Client: The target is the large polyvalent protein associated domain-containing protein from Bacteroidales.

Target sequence: MKTQEVQFGGNNYPCRVVESNEGEELLIGSITLLDALQPGSFNDENEGFASKEAERIYDEVFFFTDMANLRLTDVELVAELKKDNPEWFE

Starting binder: SPPPPEALELYEEVVEELEELEERIEEARENEELSEEERAYKRKVLFFLAHRAYAEFLQAALESGDPGYDALLEDLERRLVEIKRAAR

The two are predicted to dock like this:
């Protein structure tokens, strides 16, 4: 099982890395990372994100990442996320 | 290694949830009472729920440390990728 650590909010979270049929790696976050991003940010009763910021973070980490084109090391992936979202790493 | 019974039980529960979410994603895609933006948002939310169900299995596999989980985990990961593509 391949994992990598993603630093967020001063903590390190293991994320599962899965290789696609074309050799690209998919980053699939652990529930712990999602919980750190999501305390109160997802409303199960209404099935929705509680804010646009919560939705944007989920978009950037999981939903719109085109893993078919992503062949980054763990360090490179975190660097790309930090470049585009510096406020997550303050 | 063969999967332990508790892994099979959880796997079956997660598969059932993923299949239900896939149906809901297709329903959301076809729902003409919603705008295109609302349909897309609903599919994204449904994928988040599928992602969370997968994460519960991943957590169990990590806590167990039993390699009997690995084939089931790989199958759930394939399903999650397909659901993500259906949701986009």
């Amino acid at each position: 099982m391949k994992t990598q650590e993603v630093q967020f909010g001063g903590n390190n979270y293991p994320c599962r890395v899965v290789e696609s049929n074309e050799g690209e790696e998919l980053l699939i976050g652990s529930i712990t990372l999602l919980d750190a991003l999501q305390p109160g940010s997802f409303n199960d009763e209404n099935e929705g994100f509680a804010s646009k910021e919560a939705e944007r973070i989920y978009d950037e980490v999981f939903f719109f990442t085109d893993m078919a084109n992503l062949r980054l090391t763990d360090v490179e992936l975190v660097a790309e996320l930090k470049k585009d979202n510096p406020e997550w790493f303050e | 290694s063969p999967p332990p019974p508790e892994a099979l039980e959880l796997y079956e529960e997660v598969v059932e949830e993923l299949e239900e979410l896939e149906e809901r994603i297709e329903e959301a895609r076809e729902n003409e009472e919603l705008s295109e933006e609302e349909r897309a948002y609903k599919r994204k939310v449904l994928f988040f729920l599928a992602h969370r169900a997968y994460a519960e299995f991943l957590q169990a596999a990590l806590e167990s440390g039993d390699p009997g989980y690995d084939a089931l985990l790989e199958d759930l990961e394939r399903r999650l990728v397909e659901i993500k593509r259906a949701a986009r």

Consultant: However plausible, the structures and binding effects here are computed, not measured.

Client: What about lysine in place of binder Leu49 and Gln59, and glutamine in place of Glu82? Leu49 rests on target Phe42, Gln59 grazes target Ile31, and Glu82 has no steady contact.

Consultant: A large predicted gain makes this the working design. The binder shifts, Lys49 keeps Phe42 and pairs with target Glu47, and Lys59 meets target Ile31 and Asp35. Gln82 stays free. Complementing those acids probably helps, though no edit is isolated.

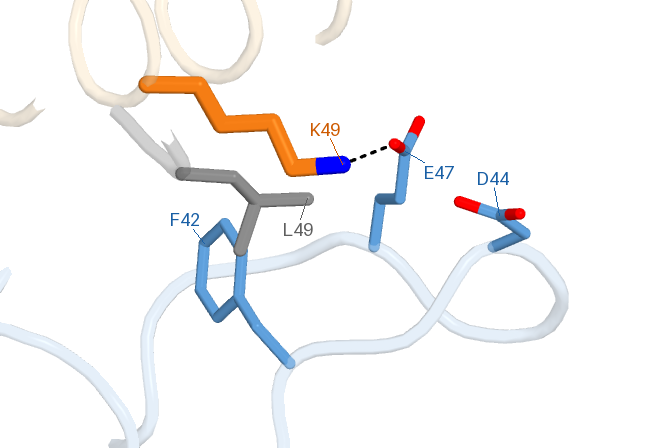
Lysine (orange) in place of binder Leu49 (gray), with target Phe42, Asp44 and Glu47 (blue). Dashes in these pictures mark polar contacts in a single prediction; the text goes by what most predictions agree on, which may be fewer bonds.

Client: Next, asparagine in place of Lys44, glutamate in place of Phe48 and alanine in place of Lys49? The lysines pair with target Glu55, Asp59 and Glu47; Phe48 nestles among target Leu34, Leu37, Phe49 and Tyr58.

Consultant: It ranks far lower, with no reliable placement. Removing salt bridges while putting charge into a hydrophobic patch is the likely cause.

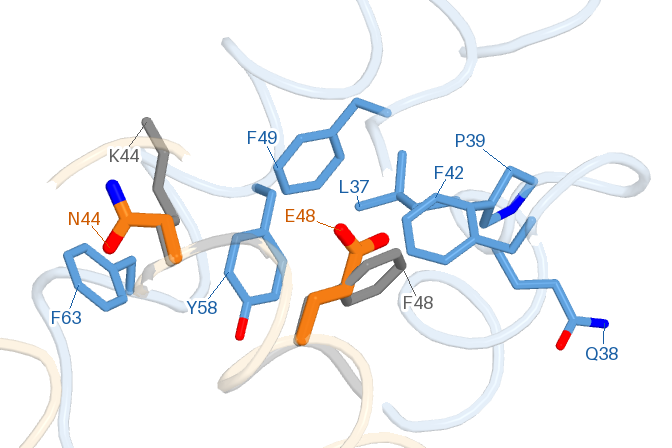
Glu48 and Asn44 overlaid on the earlier pose, near target Phe49, Tyr58 and Phe63.

Client: Arginine in place of Lys44, and isoleucine in place of Val45 and Val81? Lys44 also lies against target Phe49, Tyr58 and Phe63, Val45 covers target residues 47–49, and Val81 touches nothing steadily.

Consultant: The modelled interface deteriorates sharply. Arg44 keeps both salt bridges but loses the aromatic packing, while Ile45 trades target Glu47 for Phe42. Charge alone may be insufficient at 44.

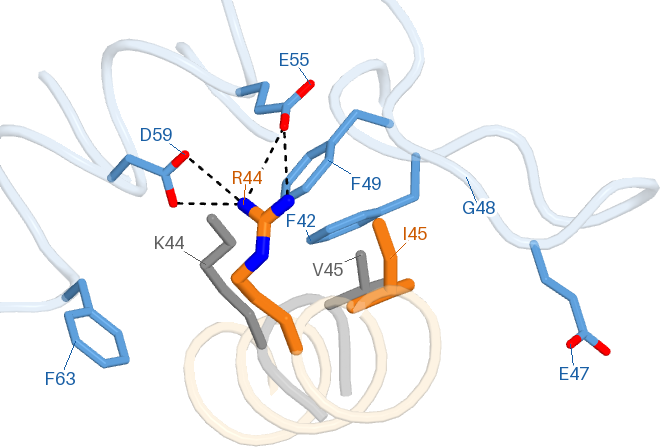
Arg44 and Ile45 beside target Phe42, Phe49, Glu55 and Asp59.

Client: Isoleucine in place of Tyr41, valine in place of Phe48 and phenylalanine in place of Lys84? Phe48 fills the hydrophobic patch; Tyr41 and Lys84 hydrogen-bond to the target backbone, at Phe49 and around Phe63 respectively.

Consultant: The predicted loss is large, and no dependable pose emerges. Neither hydrogen-bonding group survives, and valine is probably too small for the patch.

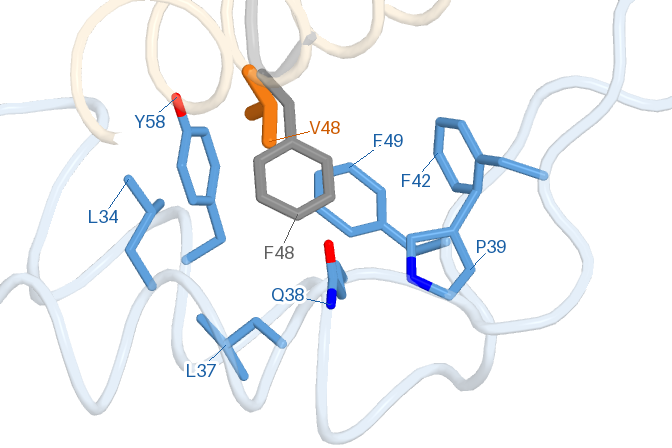
Val48 overlaid on the earlier pose, among target Leu34, Leu37, Phe49 and Tyr58.

Client: Lysine in place of Arg24, leucine in place of Lys44 and tyrosine in place of Phe47? Arg24 and Lys44 pair with target acids; Phe47 contacts target Tyr58, Phe63 and Met67.

Consultant: This is predicted to be strongly deleterious, leaving the placement uncertain. Leucine cannot form salt bridges, and tyrosine's hydroxyl may suit those greasy neighbours poorly.

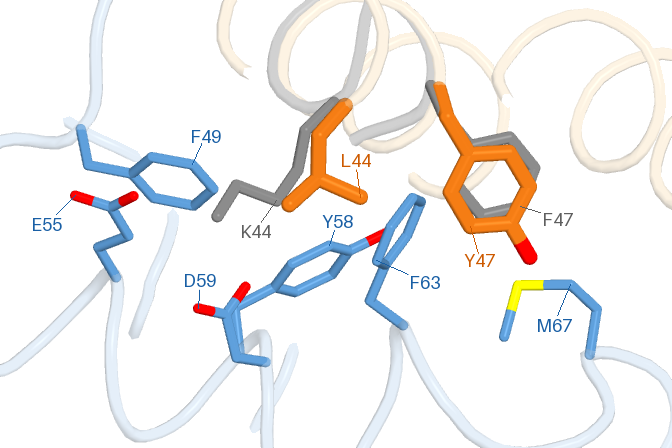
Leu44 and Tyr47 overlaid on the earlier pose, near target Glu55, Asp59 and Phe63.

Client: Methionine in place of Val45, isoleucine in place of Leu58 and aspartate in place of Ala87? Val45 covers the target's 47–49 strand, Leu58 reaches target Ile31, Leu70 and Arg71, and Ala87 brushes target Phe63.

Consultant: It ranks lower. The pose moves, Met45 loses target Phe49, Ile58 retains only Ile31, and Asp87 has no steady partner. Thinner packing could explain it.

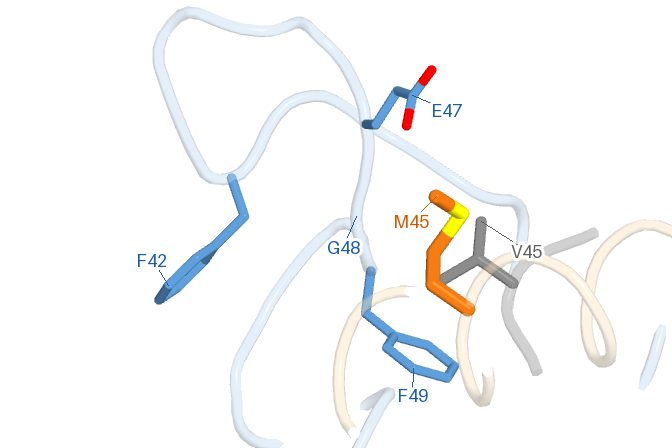
Met45 beside target Glu47, Gly48 and Phe49.

Client: Asparagine in place of Lys44, glutamate in place of Tyr54 and tyrosine in place of Lys84? These contact the target's Glu55 and Asp59, Leu70, and Phe63 respectively.

Consultant: A large predicted loss follows. In a shifted pose, Asn44 only hydrogen-bonds to target Asp59, Glu54 bonds to target Thr65, and Tyr84 meets target Phe62. These apparently cannot replace the lost salt bridges and packing.

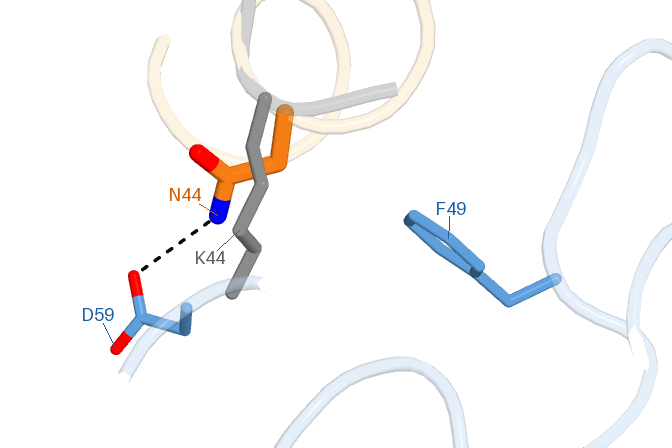
Asn44 near target Phe49 and Asp59, with the old binder overlaid.

Client: Lysine in place of Arg24, glutamine in place of Val45 and phenylalanine in place of Tyr54? They touch target Glu47, the 47–49 strand and Leu70 respectively.

Consultant: The modelled interface deteriorates. Lys24 loses the salt bridge, Gln45 keeps only target Gly48, and Phe54 just skims target Ala68. Compact valine may fit that strand better.

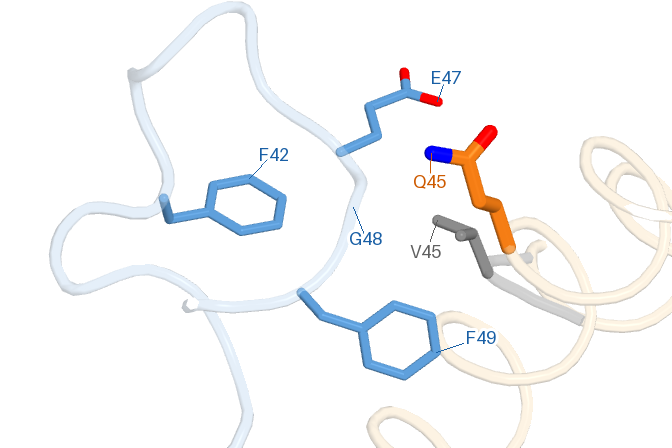
Gln45 beside target Glu47, Gly48 and Phe49.

Client: Leucine in place of Lys49 and Ala55, and arginine in place of Lys59? The lysines pair with target Glu47 and Asp35; Ala55 grazes target Leu34.

Consultant: That is predicted to be deleterious. Leu49 lies against target Phe42 and Glu47, and Leu55 reaches target Ile31, but Arg59 makes no lasting contact. Losing both salt bridges probably outweighs the added packing.

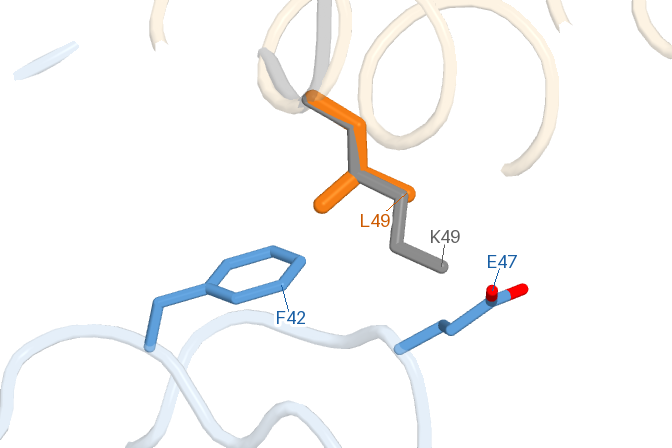
Leu49 near target Phe42 and Glu47, with the old binder overlaid.

Client: Glutamate in place of Pro2, threonine in place of Glu17 and isoleucine in place of Ala55? Only Ala55 touches the target, lightly, at Leu34.

Consultant: This ranks higher and becomes the working design. Ile55 settles against target Leu34 and Asp35, and binder Arg52 gains a salt bridge to Asp35. Glu2 and Thr17 make no steady contact, so filling space at 55 is the likeliest, though unisolated, explanation.

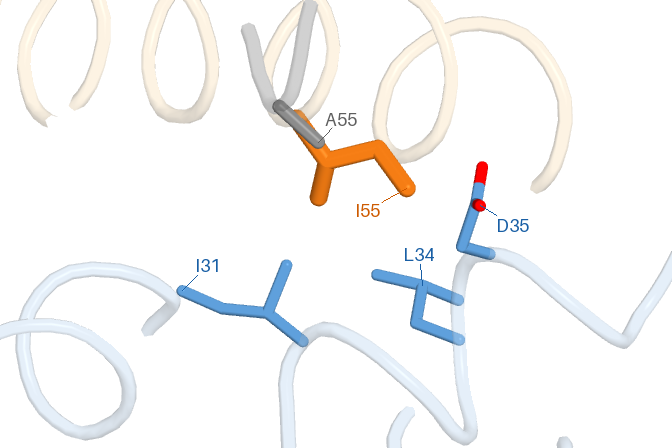
Ile55 beside target Ile31, Leu34 and Asp35.

Client: Tryptophan in place of Tyr54, and phenylalanine in place of Leu73 and Leu80? Tyr54 and Leu80 now rest on target Met67; Leu73 brushes target Arg71.

Consultant: The design ranks much lower. All three rings approach target Thr65, Phe80 leaves Met67, and binder Lys44 loses target Phe63. The extra bulk may disturb the fit.

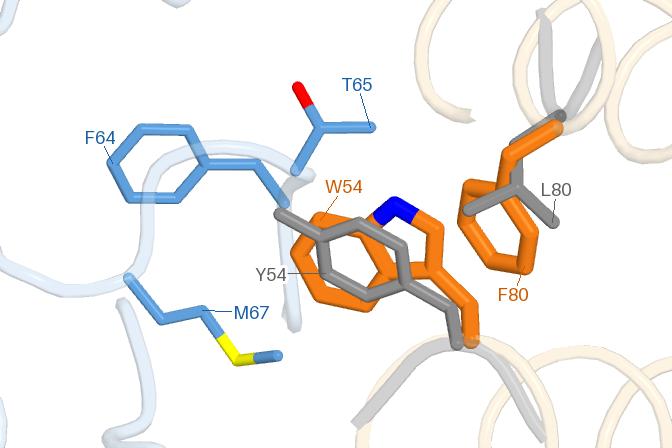
Trp54 and Phe80 near target Thr65 and Met67, with the old binder overlaid.

Client: Isoleucine in place of Leu46, leucine in place of Phe47 and alanine in place of Phe48? Leu46 skims target Glu47, Phe47 meets target Phe63, and Phe48 occupies the hydrophobic patch.

Consultant: The result is a large predicted loss. Ile46 sits free and Leu47 keeps Phe63, but Ala48 loses target Leu34, Leu37, Gln38 and Pro39, probably leaving the patch underfilled.

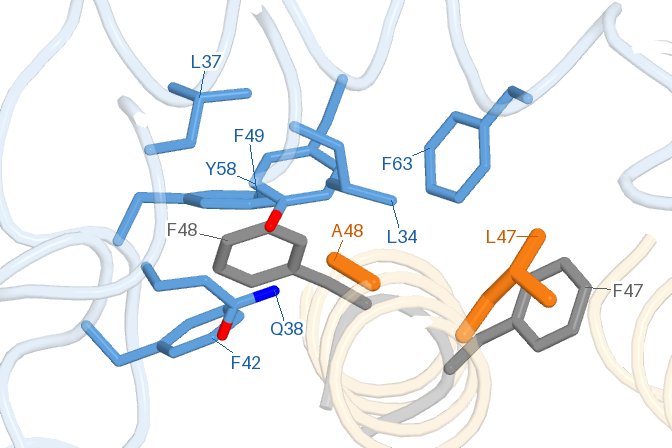
Ala48 and Leu47 near target Leu34, Phe49, Tyr58 and Phe63.

Client: Isoleucine in place of Val45, tryptophan in place of Lys59 and lysine in place of Arg88? They contact the target's 47–49 strand, Ile31 and Asp35, and Phe64 respectively.

Consultant: The modelled interface deteriorates greatly. Ile45 loses target Glu47, Trp59 keeps only Ile31, and Lys88 disengages. The missing Asp35 salt bridge plausibly contributes.

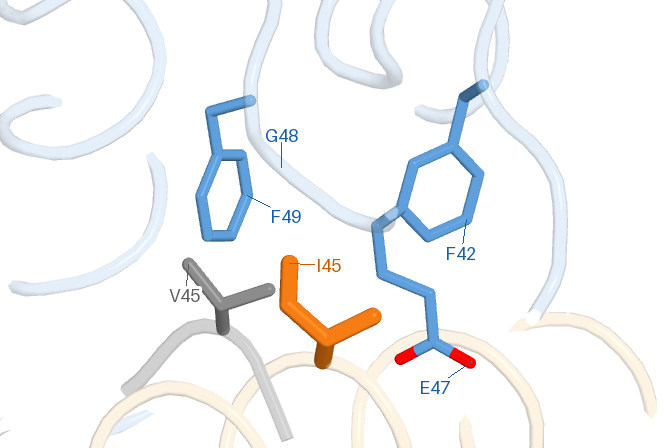
Ile45 beside target Glu47, Gly48 and Phe49.

Client: Valine in place of Lys44 and Leu62, and tyrosine in place of Ile55? Lys44 pairs with target Glu55 and Asp59, Leu62 grazes target Ile31, and Ile55 meets target Leu34 and Asp35.

Consultant: It ranks far lower, without a trustworthy pose. Valine lacks lysine's reach and charge, and tyrosine may crowd position 55.

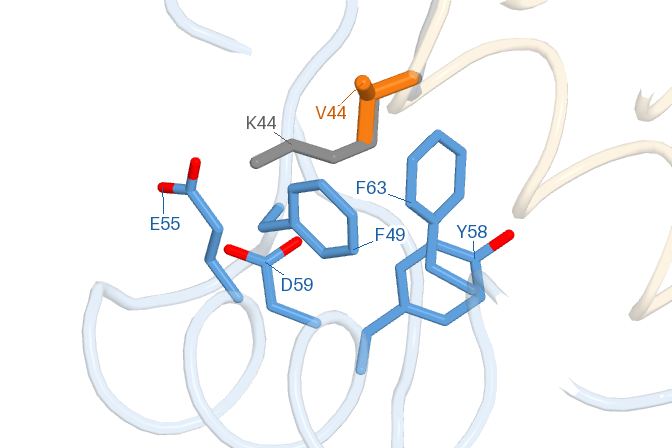
Val44 overlaid on the earlier pose, near target Glu55, Asp59 and Phe63.

Client: Leucine in place of Ile55, arginine in place of Lys59 and glutamine in place of Arg88? Ile55 and Lys59 both contact target Asp35; Arg88 leans on target Phe64.

Consultant: The edits are predicted to be deleterious. Leu55 lies against target Ile31 and Leu34, Arg59 only brushes Ile31, and Gln88 lets go. Leaving Asp35 may be the cost.

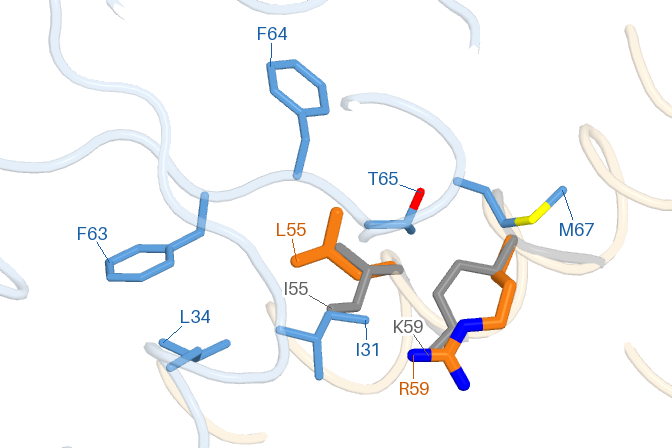
Leu55 and Arg59 near target Ile31 and Leu34, with the old binder overlaid.

Client: Tyrosine in place of Phe47, and asparagine in place of Leu58 and Arg88? They touch target Phe63, Ile31 and Arg71, and Phe64 respectively.

Consultant: A large loss is predicted. Tyr47 leaves Phe63, Asn58 barely reaches its neighbours, and Asn88 detaches. Polar groups seem poor substitutes for this packing.

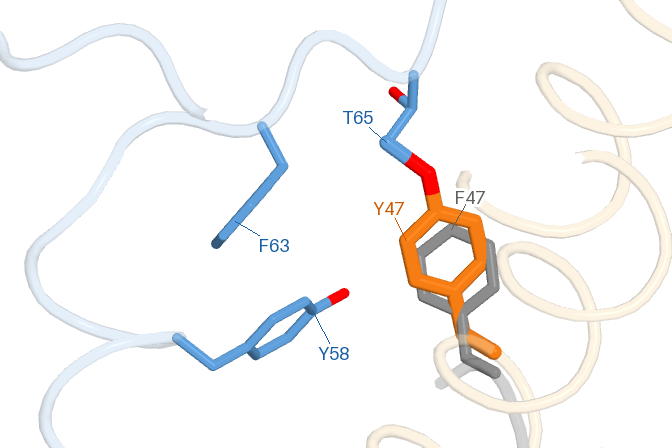
Tyr47 near target Tyr58, Phe63 and Thr65.

Client: Which design ranks highest overall?

Consultant: The working design carrying Glu2, Thr17, Lys49, Ile55, Lys59 and Gln82 ranks far above the start: SEPPPEALELYEEVVETLEELEERIEEARENEELSEEERAYKRKVLFFKAHRAYIEFLKAALESGDPGYDALLEDLERRLVQIKRAAR

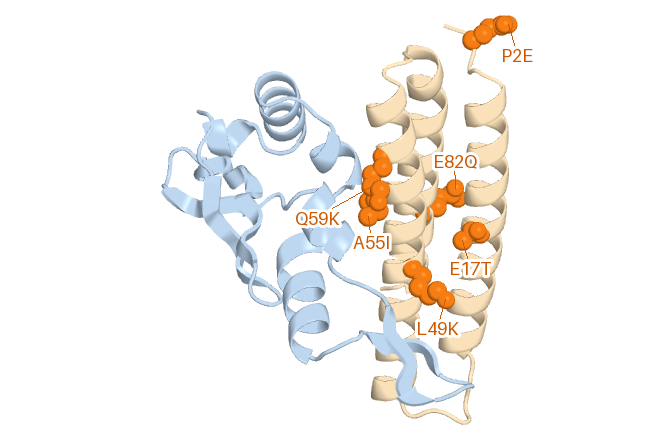
The final complex, target pale blue and binder pale orange, with changed side chains as orange spheres.

Client: What does this target want from a binder?

Consultant: The predictions favor a helix combining hydrophobic packing with positive charge, although grouped edits leave individual contributions uncertain. On the binder, Phe48 fills the patch around target Leu34, Phe49 and Tyr58, and Phe47 covers target Phe63. Lys44 both lies across aromatic rings and pairs with target Glu55 and Asp59. Arg24 and Lys49 complement target Glu47, while Arg52 and Lys59 complement target Asp35. Tyr41, compact Val45, Ile55 and Leu58 complete the fit.

They disfavor shrinking or charging binder position 48, replacing lysine at 44 or 59 even with arginine, enlarging 45, adding polarity at 47 or 58, and putting larger rings at 54 and 80.